Substitutions in a nanobody against a Sporomusa DnaA N-terminal domain-containing protein

The target is a DnaA N-terminal domain-containing protein from Sporomusa.

Target sequence: MAQIAAQSDLTLLWHQILQDLKKEMIKPLFDTWITNIVPIELNDSDLIVGTPKQFVKEWLEGRYNELLKDFVTKYTGKDLNIVYVNLDTALPIPEKSELRPLTQIEKLLRDFQGLTSEKQKKVIEFVEVLQTMD

Starting nanobody, numbered sequentially along the chain: QVKLQQSGGGLVQPGGSLRLSCAASESLFRINIFGWYRQAPGNQRELVATIYRGGYTQYADSVKGRFTISRDNAKNTVYLQMNNLEPGDTAVYYCNLIDYRRANEPKNYWGQGTQVTVSS

A model of the two together, with the target as the first chain:
């Protein structure tokens, strides 16, 4: 119980802040500046948030810091500093050299395995029909 | 140099469950991100789930409601609980760690991979 509540505290806090920001901001501004920021960590003195680009970090620091602090105080009861970190690195994407080419059979298996059980049965039935054709 | 040790995986029937684990060999800096990726043959490695140090999570649409990512910061370990597995979940699963030693200089680490096979 306590362990689960501790891990969900930041998630719950962030969703509450997002809902309040949604009400306070017109949709284009919310979508531009807020949608893609993420809460990295909450400690005794700071809320650390990640931004996808440097210009988002700078804009939030200059224009929205006090609004964000107001909502953080509302839900935590504490006057926390908000630390903005540019995560400018996209989530890692594998290099193409890590992919190996598929054989024709492997491509077929991949496509087959991605189907629902119902569609897999239909493919098998079709293969059986083909095997009896001359 | 951080090393990621994966465990778990295997063969399971559709509808079954598996739990994957990934432990980092060293203490991590304050800003770090764990993720799980998967790769089926012939596909690019795709993001499955992400968890930030503070416990905030993000999921691919294809696994929402079925998979749960969690972490134990004291053990520098990330977990992926996979429920209601489908044949389309068959892939090699890789854990990933991004550890920020300085702003804009992340260190990126990958685990060795764990095969998950969902088949009758």
């Amino acid at each position: 119980m306590a362990q689960i509540a501790a891990q969900s505290d930041l998630t719950l806090l962030w969703h509450q802040i997002l809902q309040d920001l949604k009400k306070e901001m017109i949709k284009p501004l919310f979508d531009t500046w807020i949608t893609n920021i993420v809460p990295i960590e909450l400690n005794d003195s700071d809320l650390i948030v990640g931004t996808p680009k440097q210009f988002v970090k700078e804009w939030l620091e200059g224009r929205y810091n006090e609004l964000l602090k107001d909502f953080v105080t509302k839900y935590t009861g504490k006057d926390l500093n908000i630390v903005y970190v540019n995560l400018d690195t996209a989530l890692p994407i594998p290099e193409k050299s890590e992919l190996r080419p598929l054989t024709q059979i492997e491509k077929l298996l991949r496509d087959f395995q991605g189907l629902t059980s119902e569609k897999q049965k239909k493919v098998i039935e079709f293969v059986e029909v083909l095997q009896t054709m001359d | 140099q951080v090393k990621l040790q994966q465990s778990g995986g295997g063969l399971v029937q559709p509808g079954g469950s598996l739990r994957l684990s990934c432990a980092a060999s060293e203490s991590l800096f304050r800003i770090n991100i764990f993720g799980w990726y998967r790769q089926a043959p012939g596909n690019q490695r795709e993001l499955v789930a992400t968890i930030y140090r503070g416990g905030y999570t993000q999921y691919a649409d294809s696994v929402k409601g079925r998979f749960t990512i969690s972490r134990d910061n004291a053990k520098n370990t990330v977990y992926l609980q996979m429920n209601n597995l489908e044949p389309g979940d068959t892939a090699v699963y890789y854990c990933n760690l991004i550890d920020y030693r300085r702003a804009n200089e992340p260190k990126n680490y990958w685990g060795q991979g764990t095969q998950v096979t969902v088949s009758s």

All structures and binding effects described here come from computation, and none has been measured.

The first mutant has tryptophan in place of Tyr56 in the nanobody's CDR2, and predicted affinity is essentially unchanged. Tyrosine lies against the target's Thr11, Trp14, Val38 and Pro39, and the larger indole ring keeps these partners while reaching His15. Elsewhere, nanobody Ile33 and Thr50 meet target Leu91, while framework Arg45 leaves target Pro94. The rearrangement brings no net advantage, and the starting design remains the incumbent, the best design so far.

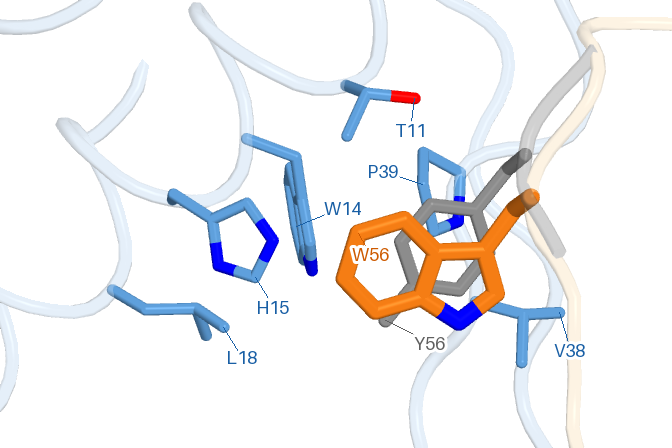
Tryptophan in place of Tyr56, with the old side chain gray, the new one orange, and target residues including Thr11, Trp14, His15, Val38 and Pro39 blue. Here and below, any dashes link polar atoms that lie close in one sampled model; the description keeps to bonds found in a majority of the models.

With tyrosine in place of Asn96 and glutamine in place of Ile98, both in CDR3, predicted affinity decreases sharply. In the incumbent, Ile98 rests on the target's Pro92 and Asn96 grazes it; the mutant cannot be placed reliably on the target. Crowding by tyrosine or a polar amide against the nonpolar proline ring could be responsible, but the two are not tested separately.

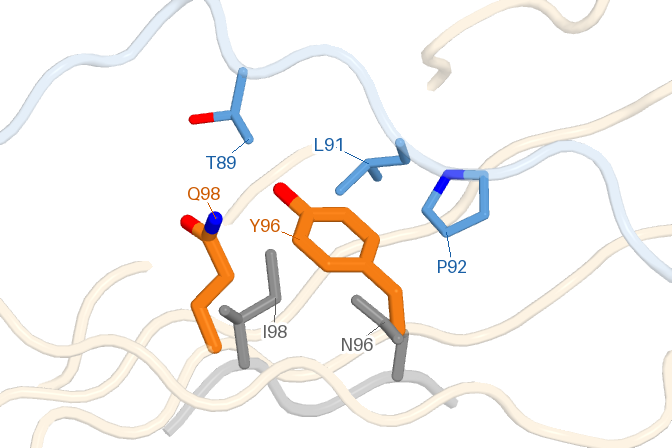
Tyrosine in place of Asn96 and glutamine in place of Ile98, with target Thr89, Leu91 and Pro92.

Valine in place of Ile98, on its own, leaves predicted affinity about level. The shorter side chain still meets target Pro92 and also touches Ala90, while nanobody Ile31 loses contact with target Ile40. Both residues are branched and hydrophobic, which probably explains why either serves here. The incumbent stays.

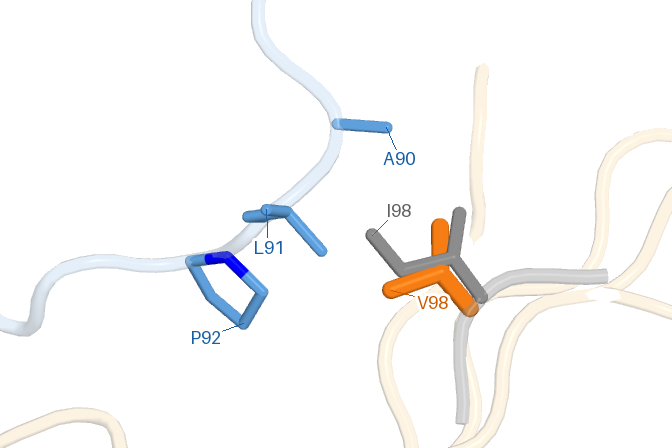
Valine in place of Ile98, with target Ala90, Leu91 and Pro92.

Histidine in place of Tyr100 in CDR3 brings a large decrease in predicted affinity. The tyrosine lies against the target's Leu87, whereas the mutant has no dependable binding arrangement. A smaller, more polar ring may be a poor partner for this hydrocarbon surface.

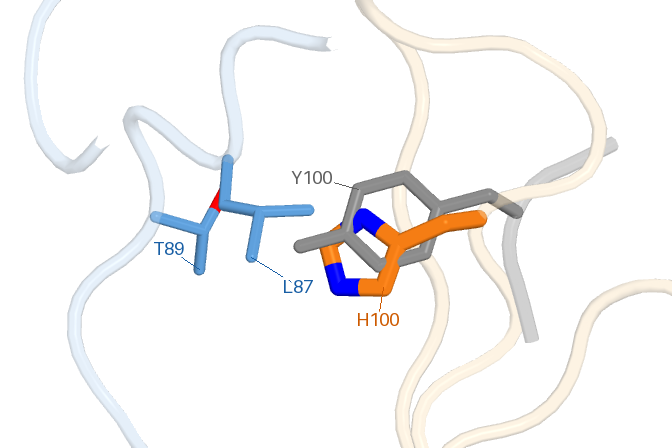
Histidine in place of Tyr100, laid onto the incumbent's pose, with target Leu87 and Thr89.

Predicted affinity decreases when isoleucine stands in place of Arg30 in CDR1. The arginine forms a salt bridge with the target's Glu41, which an uncharged side chain cannot reproduce. The mutant's position on the target is uncertain, so the missing charge pair is a likely cause that the structure cannot confirm.

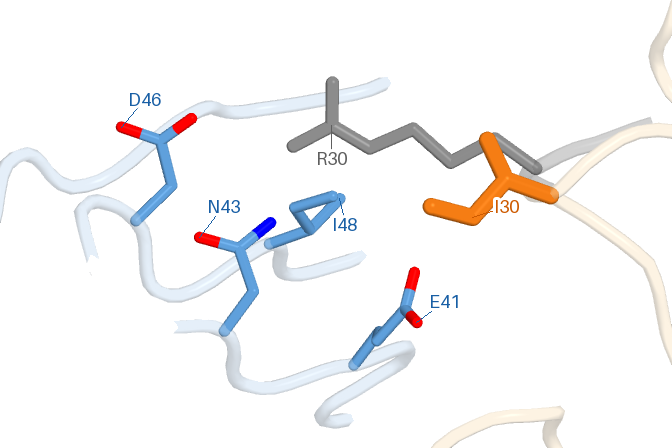
Isoleucine in place of Arg30, laid onto the incumbent's pose, with target Glu41, Asn43, Asp46 and Ile48.

Serine in place of Phe29, also in CDR1, increases predicted affinity. Neither side chain makes lasting contact with the target, but the nanobody settles into a different pose. Its Asn32 now hydrogen-bonds to target Glu41, its Ile33 meets Leu91, and its Tyr37 meets Ile93. In exchange, nanobody Ile31 leaves target Ile40 and Val85, and Arg45 leaves Pro94. The effect appears indirect, perhaps because removing a bulky ring lets the loop sit differently. This mutant becomes the incumbent, and Ser29 is carried forward.

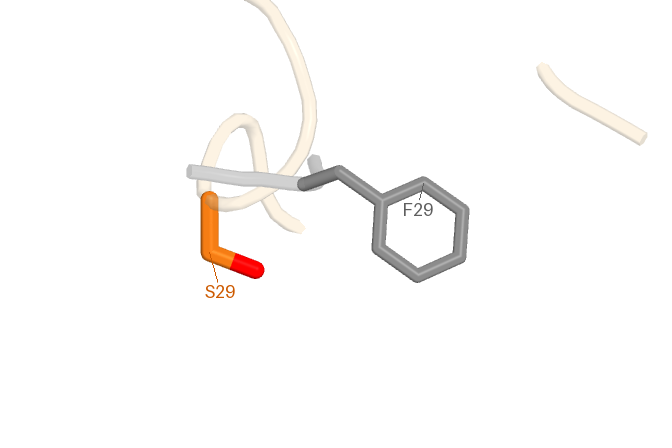
Serine in place of Phe29, with the old nanobody laid onto the new pose and no target residue close enough to draw.

The next mutant combines methionine in place of Asn32 in CDR1 with valine in place of Tyr52 in CDR2, and predicted affinity decreases steeply. In the incumbent, Asn32 hydrogen-bonds to target Glu41, while Tyr52 spans Val38, Ile40 and Leu87. Methionine lacks the amide donor and valine lacks the ring's reach. No trustworthy complex emerges, and either loss could account for the result.

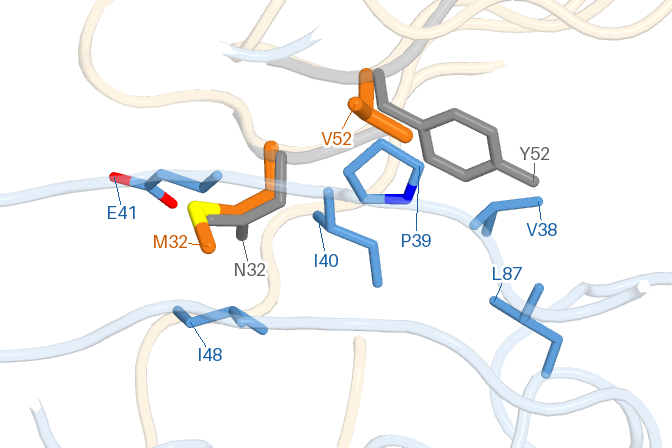
Methionine in place of Asn32 and valine in place of Tyr52, laid onto the incumbent's pose, with target Val38, Ile40, Glu41 and Leu87.

With isoleucine in place of Arg53 in CDR2, predicted affinity decreases. The arginine lies along target Glu41, forms a salt bridge with it, and makes a main-chain hydrogen bond to Ile40. Isoleucine instead contacts target Gln7 in a shifted pose, and the nanobody's Tyr52 and Gly54 also lose their hold on Ile40. New hydrogen bonds from nanobody Asn32 and Tyr37 to the target's backbone apparently do not compensate. The charge pair may help keep CDR2 aligned with the target strand.

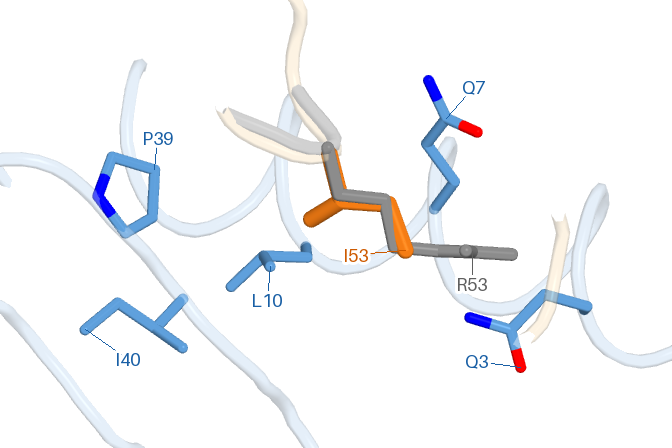
Isoleucine in place of Arg53, with the old nanobody laid onto the new pose, near target Gln7, Leu10, Pro39 and Ile40.

Proline in place of Tyr56, together with glutamate in place of Arg102 in CDR3, decreases predicted affinity. In the incumbent, Tyr56 covers target Val38 and Pro39 and has a backbone hydrogen bond with Thr11; proline keeps only the Pro39 contact. Nanobody Asn108 also slips from target Pro92. Position 102 has no persistent target partner in either form, so the lost ring is the more visible explanation, although the charge reversal may contribute.

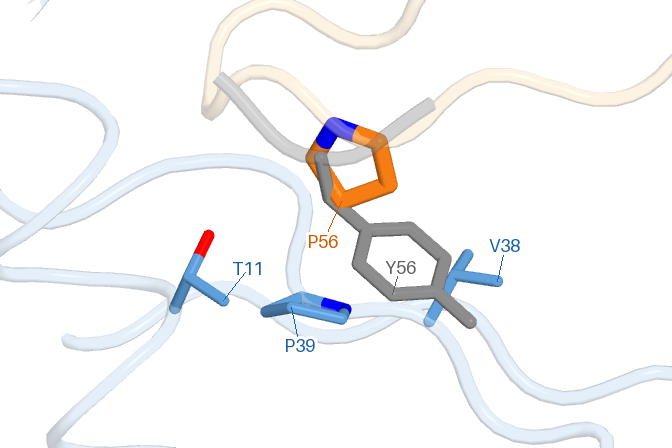
Proline in place of Tyr56, with target Thr11, Val38 and Pro39.

Predicted affinity increases with tryptophan in place of Tyr56 and valine in place of Ile98, now introduced together. Tryptophan gives up the hydrogen bond with target Thr11 but lies against Thr11, Trp14, Val38 and Pro39, joining a helix and a strand under one broad ring. Valine only brushes target Ala90, Leu91 and Pro92, where isoleucine pressed against Leu91. Each substitution is neutral alone in the starting design, so the gain may depend on their pairing or on the pose adopted with Ser29. Both enter the new incumbent.

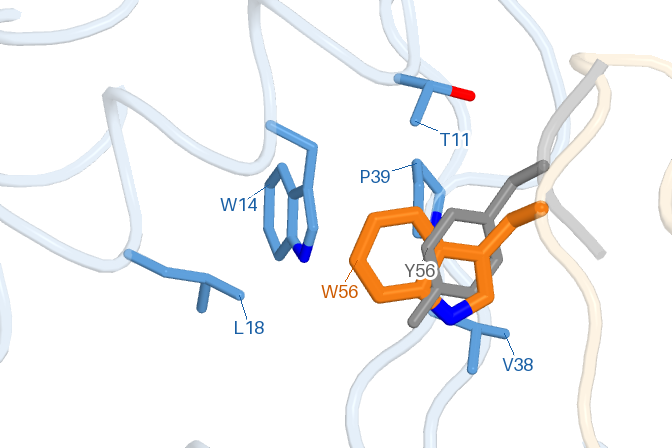
Tryptophan in place of Tyr56, with target Thr11, Trp14, Leu18, Val38 and Pro39.

Isoleucine in place of Val98, accompanied by aspartate in place of Asn108 in CDR3, causes a large decrease in predicted affinity. Isoleucine makes firmer contact with target Leu91 and Pro92, while aspartate scarcely reaches the Pro92 ring on which asparagine rested. Since earlier incumbents carry Ile98, suspicion falls on a negative charge beside a nonpolar surface, but this pair does not isolate it.

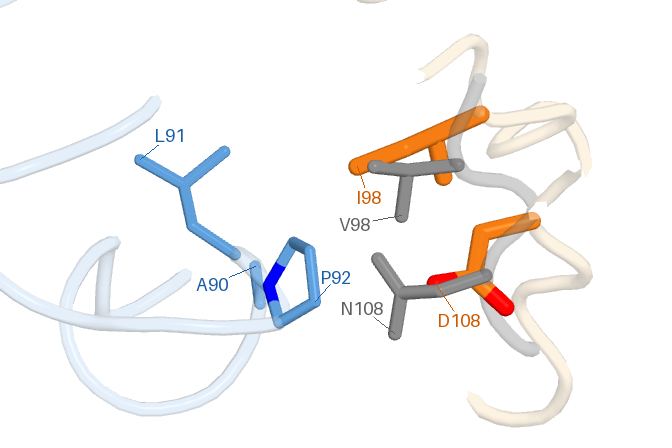
Isoleucine in place of Val98 and aspartate in place of Asn108, with target Ala90, Leu91 and Pro92.

When proline is put in place of Ala103 in CDR3, predicted affinity decreases greatly. Neither residue stays in touch with the target, and the only contact lost is a hydrogen bond from framework Arg71 to target Gln7. The contacts do not explain so large an effect; proline may restrict the loop's backbone unfavorably.

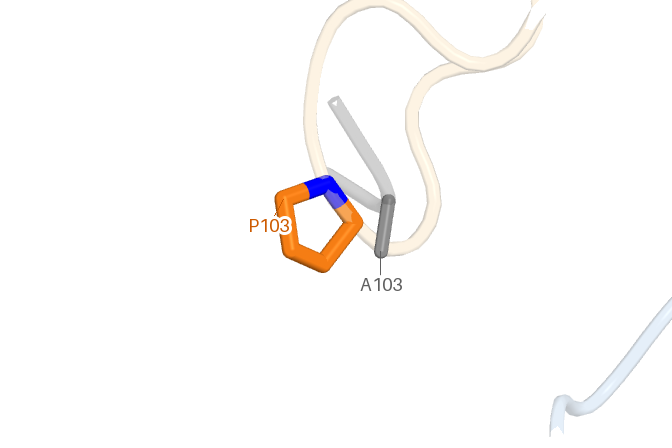
Proline in place of Ala103, with no target residue close enough to draw.

Tyrosine in place of Pro106, further along CDR3, decreases predicted affinity substantially. Both side chains touch target Ala90, so the larger ring finds no new partner. The pose shifts, breaking the main-chain bond from nanobody Arg53 to target Ile40 and the bond from Arg71 to Gln7. Proline's compactness or rigidity may help seat the nanobody as a whole.

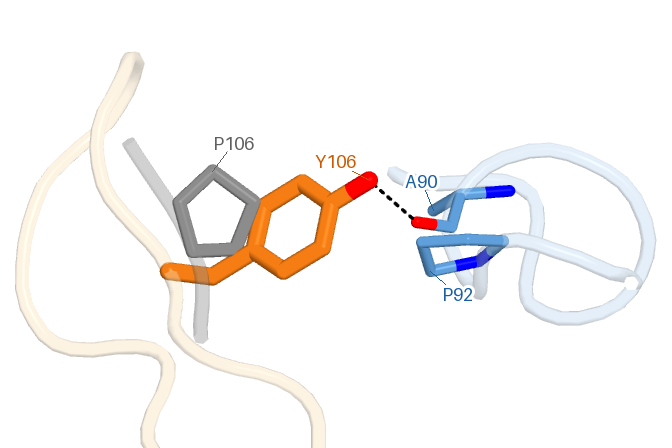
Tyrosine in place of Pro106, with the old nanobody laid onto the new pose, near target Ala90 and Pro92.

A steep decrease in predicted affinity follows from isoleucine in place of Gly54 in CDR2. Glycine makes a main-chain hydrogen bond to target Ile40, whereas isoleucine lodges against Leu10 and Pro39 in a displaced pose. Nanobody Tyr52 and Arg53 lose their Ile40 contacts too, although Asn32 moves onto that residue. The added side chain probably prevents the close approach that backbone pairing requires.

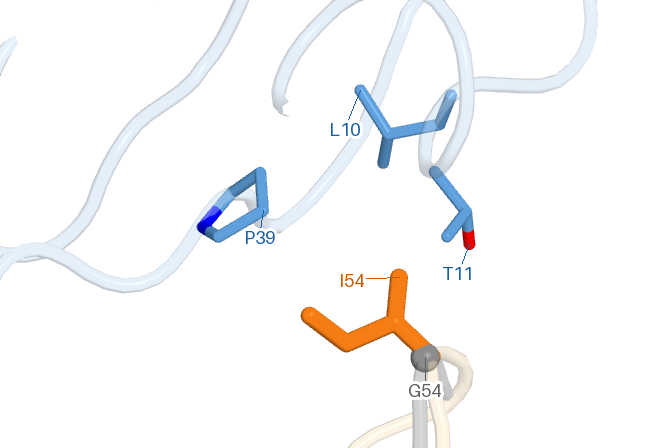
Isoleucine in place of Gly54, with the old nanobody laid onto the new pose, near target Leu10, Thr11 and Pro39.

With leucine in place of Tyr100, predicted affinity increases. In the incumbent's pose the tyrosine lies against target Ile40, Ile48 and Val85. Leucine keeps Ile40 and Val85 and gives up Ile48, and the bond from nanobody Arg71 to target Gln7 disappears. Taken with the earlier histidine result, this suggests that nonpolar character and fit matter more here than an aromatic ring. Leu100 is carried forward in the new incumbent.

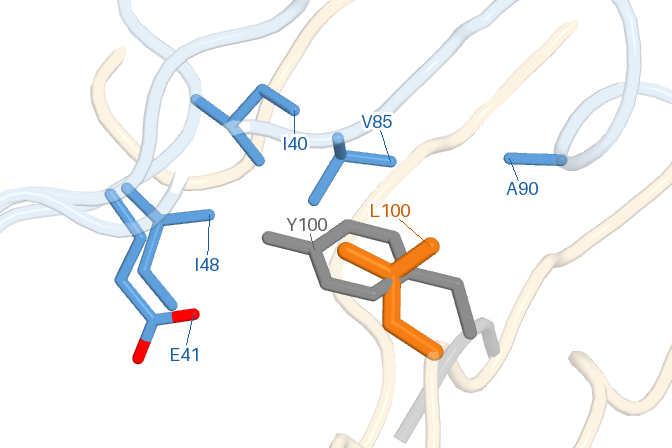
Leucine in place of Tyr100, with target Ile40, Glu41, Ile48, Val85 and Ala90.

Leucine in place of Gly54 decreases predicted affinity sharply. Glycine's backbone bond to target Ile40 gives way to a complex too uncertain to interpret. Leucine branches farther from the main chain than isoleucine does, so the difficulty seems to lie in bulk or in the loss of glycine's backbone freedom, whatever the branching.

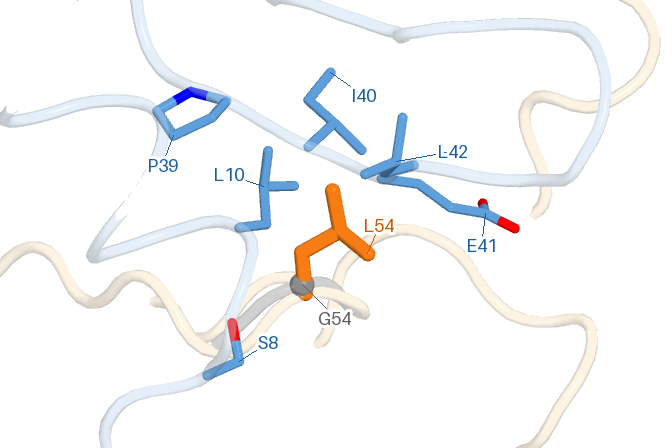
Leucine in place of Gly54, laid onto the incumbent's pose, with target Leu10, Pro39, Ile40 and Glu41.

For leucine in place of Gly54 combined with valine in place of Gly55, the decrease in predicted affinity is again large. In the incumbent, Gly55 skims target Thr11 while Gly54 bonds to Ile40; the mutant finds no well-defined position. Leu54 is already damaging alone, so the result shows only that valine does not rescue it.

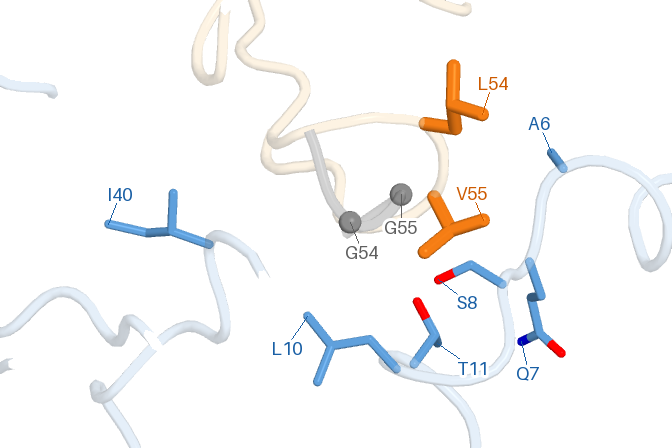
Leucine in place of Gly54 and valine in place of Gly55, laid onto the incumbent's pose, with target Gln7, Leu10, Thr11 and Ile40.

Leucine in place of Asn32, with tyrosine in place of Trp56, decreases predicted affinity by a wide margin. Leucine trades the hydrogen bond to target Glu41 for nonpolar contact with Ile40. Tyrosine retains target Thr11, Val38 and Pro39 but does not reach Trp14 or His15. Nanobody Tyr37 and Arg45 also leave target Ile93, and Tyr52 leaves Leu87. Both substitutions remove contacts, and their shares of the decrease cannot be separated.

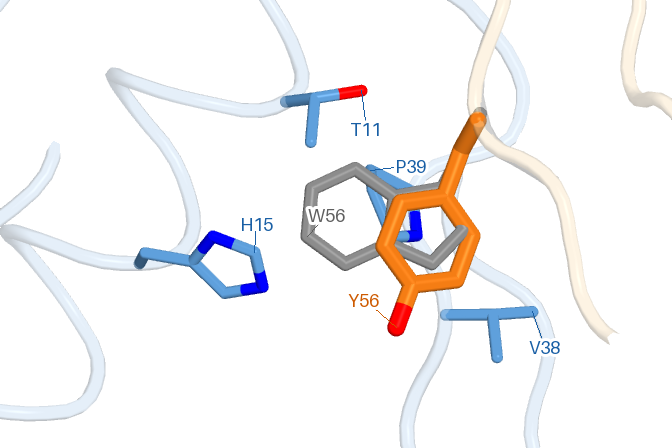
Tyrosine in place of Trp56, with the old nanobody laid onto the new pose, near target Thr11, His15, Val38 and Pro39.

The best design overall is therefore the incumbent carrying Ser29, Trp56, Val98 and Leu100. Its predicted affinity is much higher than that of the starting nanobody, and its interface is modelled with confidence.

Final sequence: QVKLQQSGGGLVQPGGSLRLSCAASESLSRINIFGWYRQAPGNQRELVATIYRGGWTQYADSVKGRFTISRDNAKNTVYLQMNNLEPGDTAVYYCNLVDLRRANEPKNYWGQGTQVTVSS

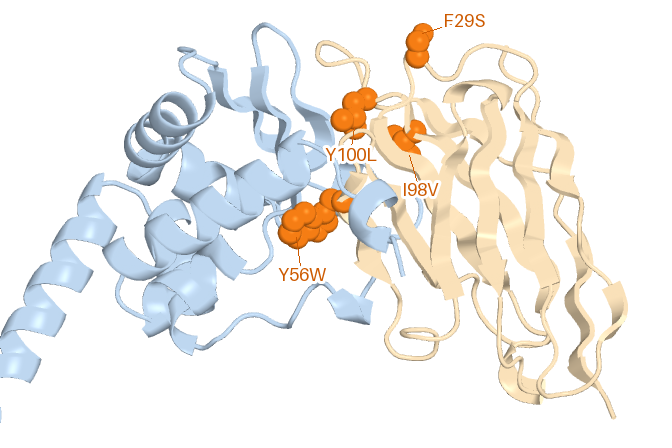
The final complex, with the target pale blue, the nanobody pale orange, and side chains that differ from the start as orange spheres.

Against this target, the predictions favor a nanobody whose CDR2 lies close along the strand from Val38 to Glu41. Nanobody Gly54 leaves room for backbone pairing with target Ile40, while the positive Arg53 and the hydrogen-bonding Asn32 engage Glu41. Aromatic rings flank this center, with Tyr52 over target Val38, Ile40 and Leu87, and Trp56 extending from the strand to the helix bearing Thr11, Trp14 and His15.

The neighboring surface favors modest nonpolar side chains: Leu100 against target Ile40 and Val85, Pro106 against Ala90, and valine at 98 beside the Ala90 to Pro92 loop. Target Pro92 is enclosed by the nanobody's uncharged Tyr37, Asn96, Asn108 and Trp110. Away from direct contact, serine is preferred to phenylalanine at 29.

The predictions argue against bulk at 54, isoleucine for the arginines at 30 or 53, histidine at 100, proline at 103 and tyrosine at 106. Hydrophobic residues at 32, small ones at 52 or 56, tyrosine at 96, glutamine at 98 and a negative charge at 108 also look unfavorable, though that evidence comes only from paired substitutions.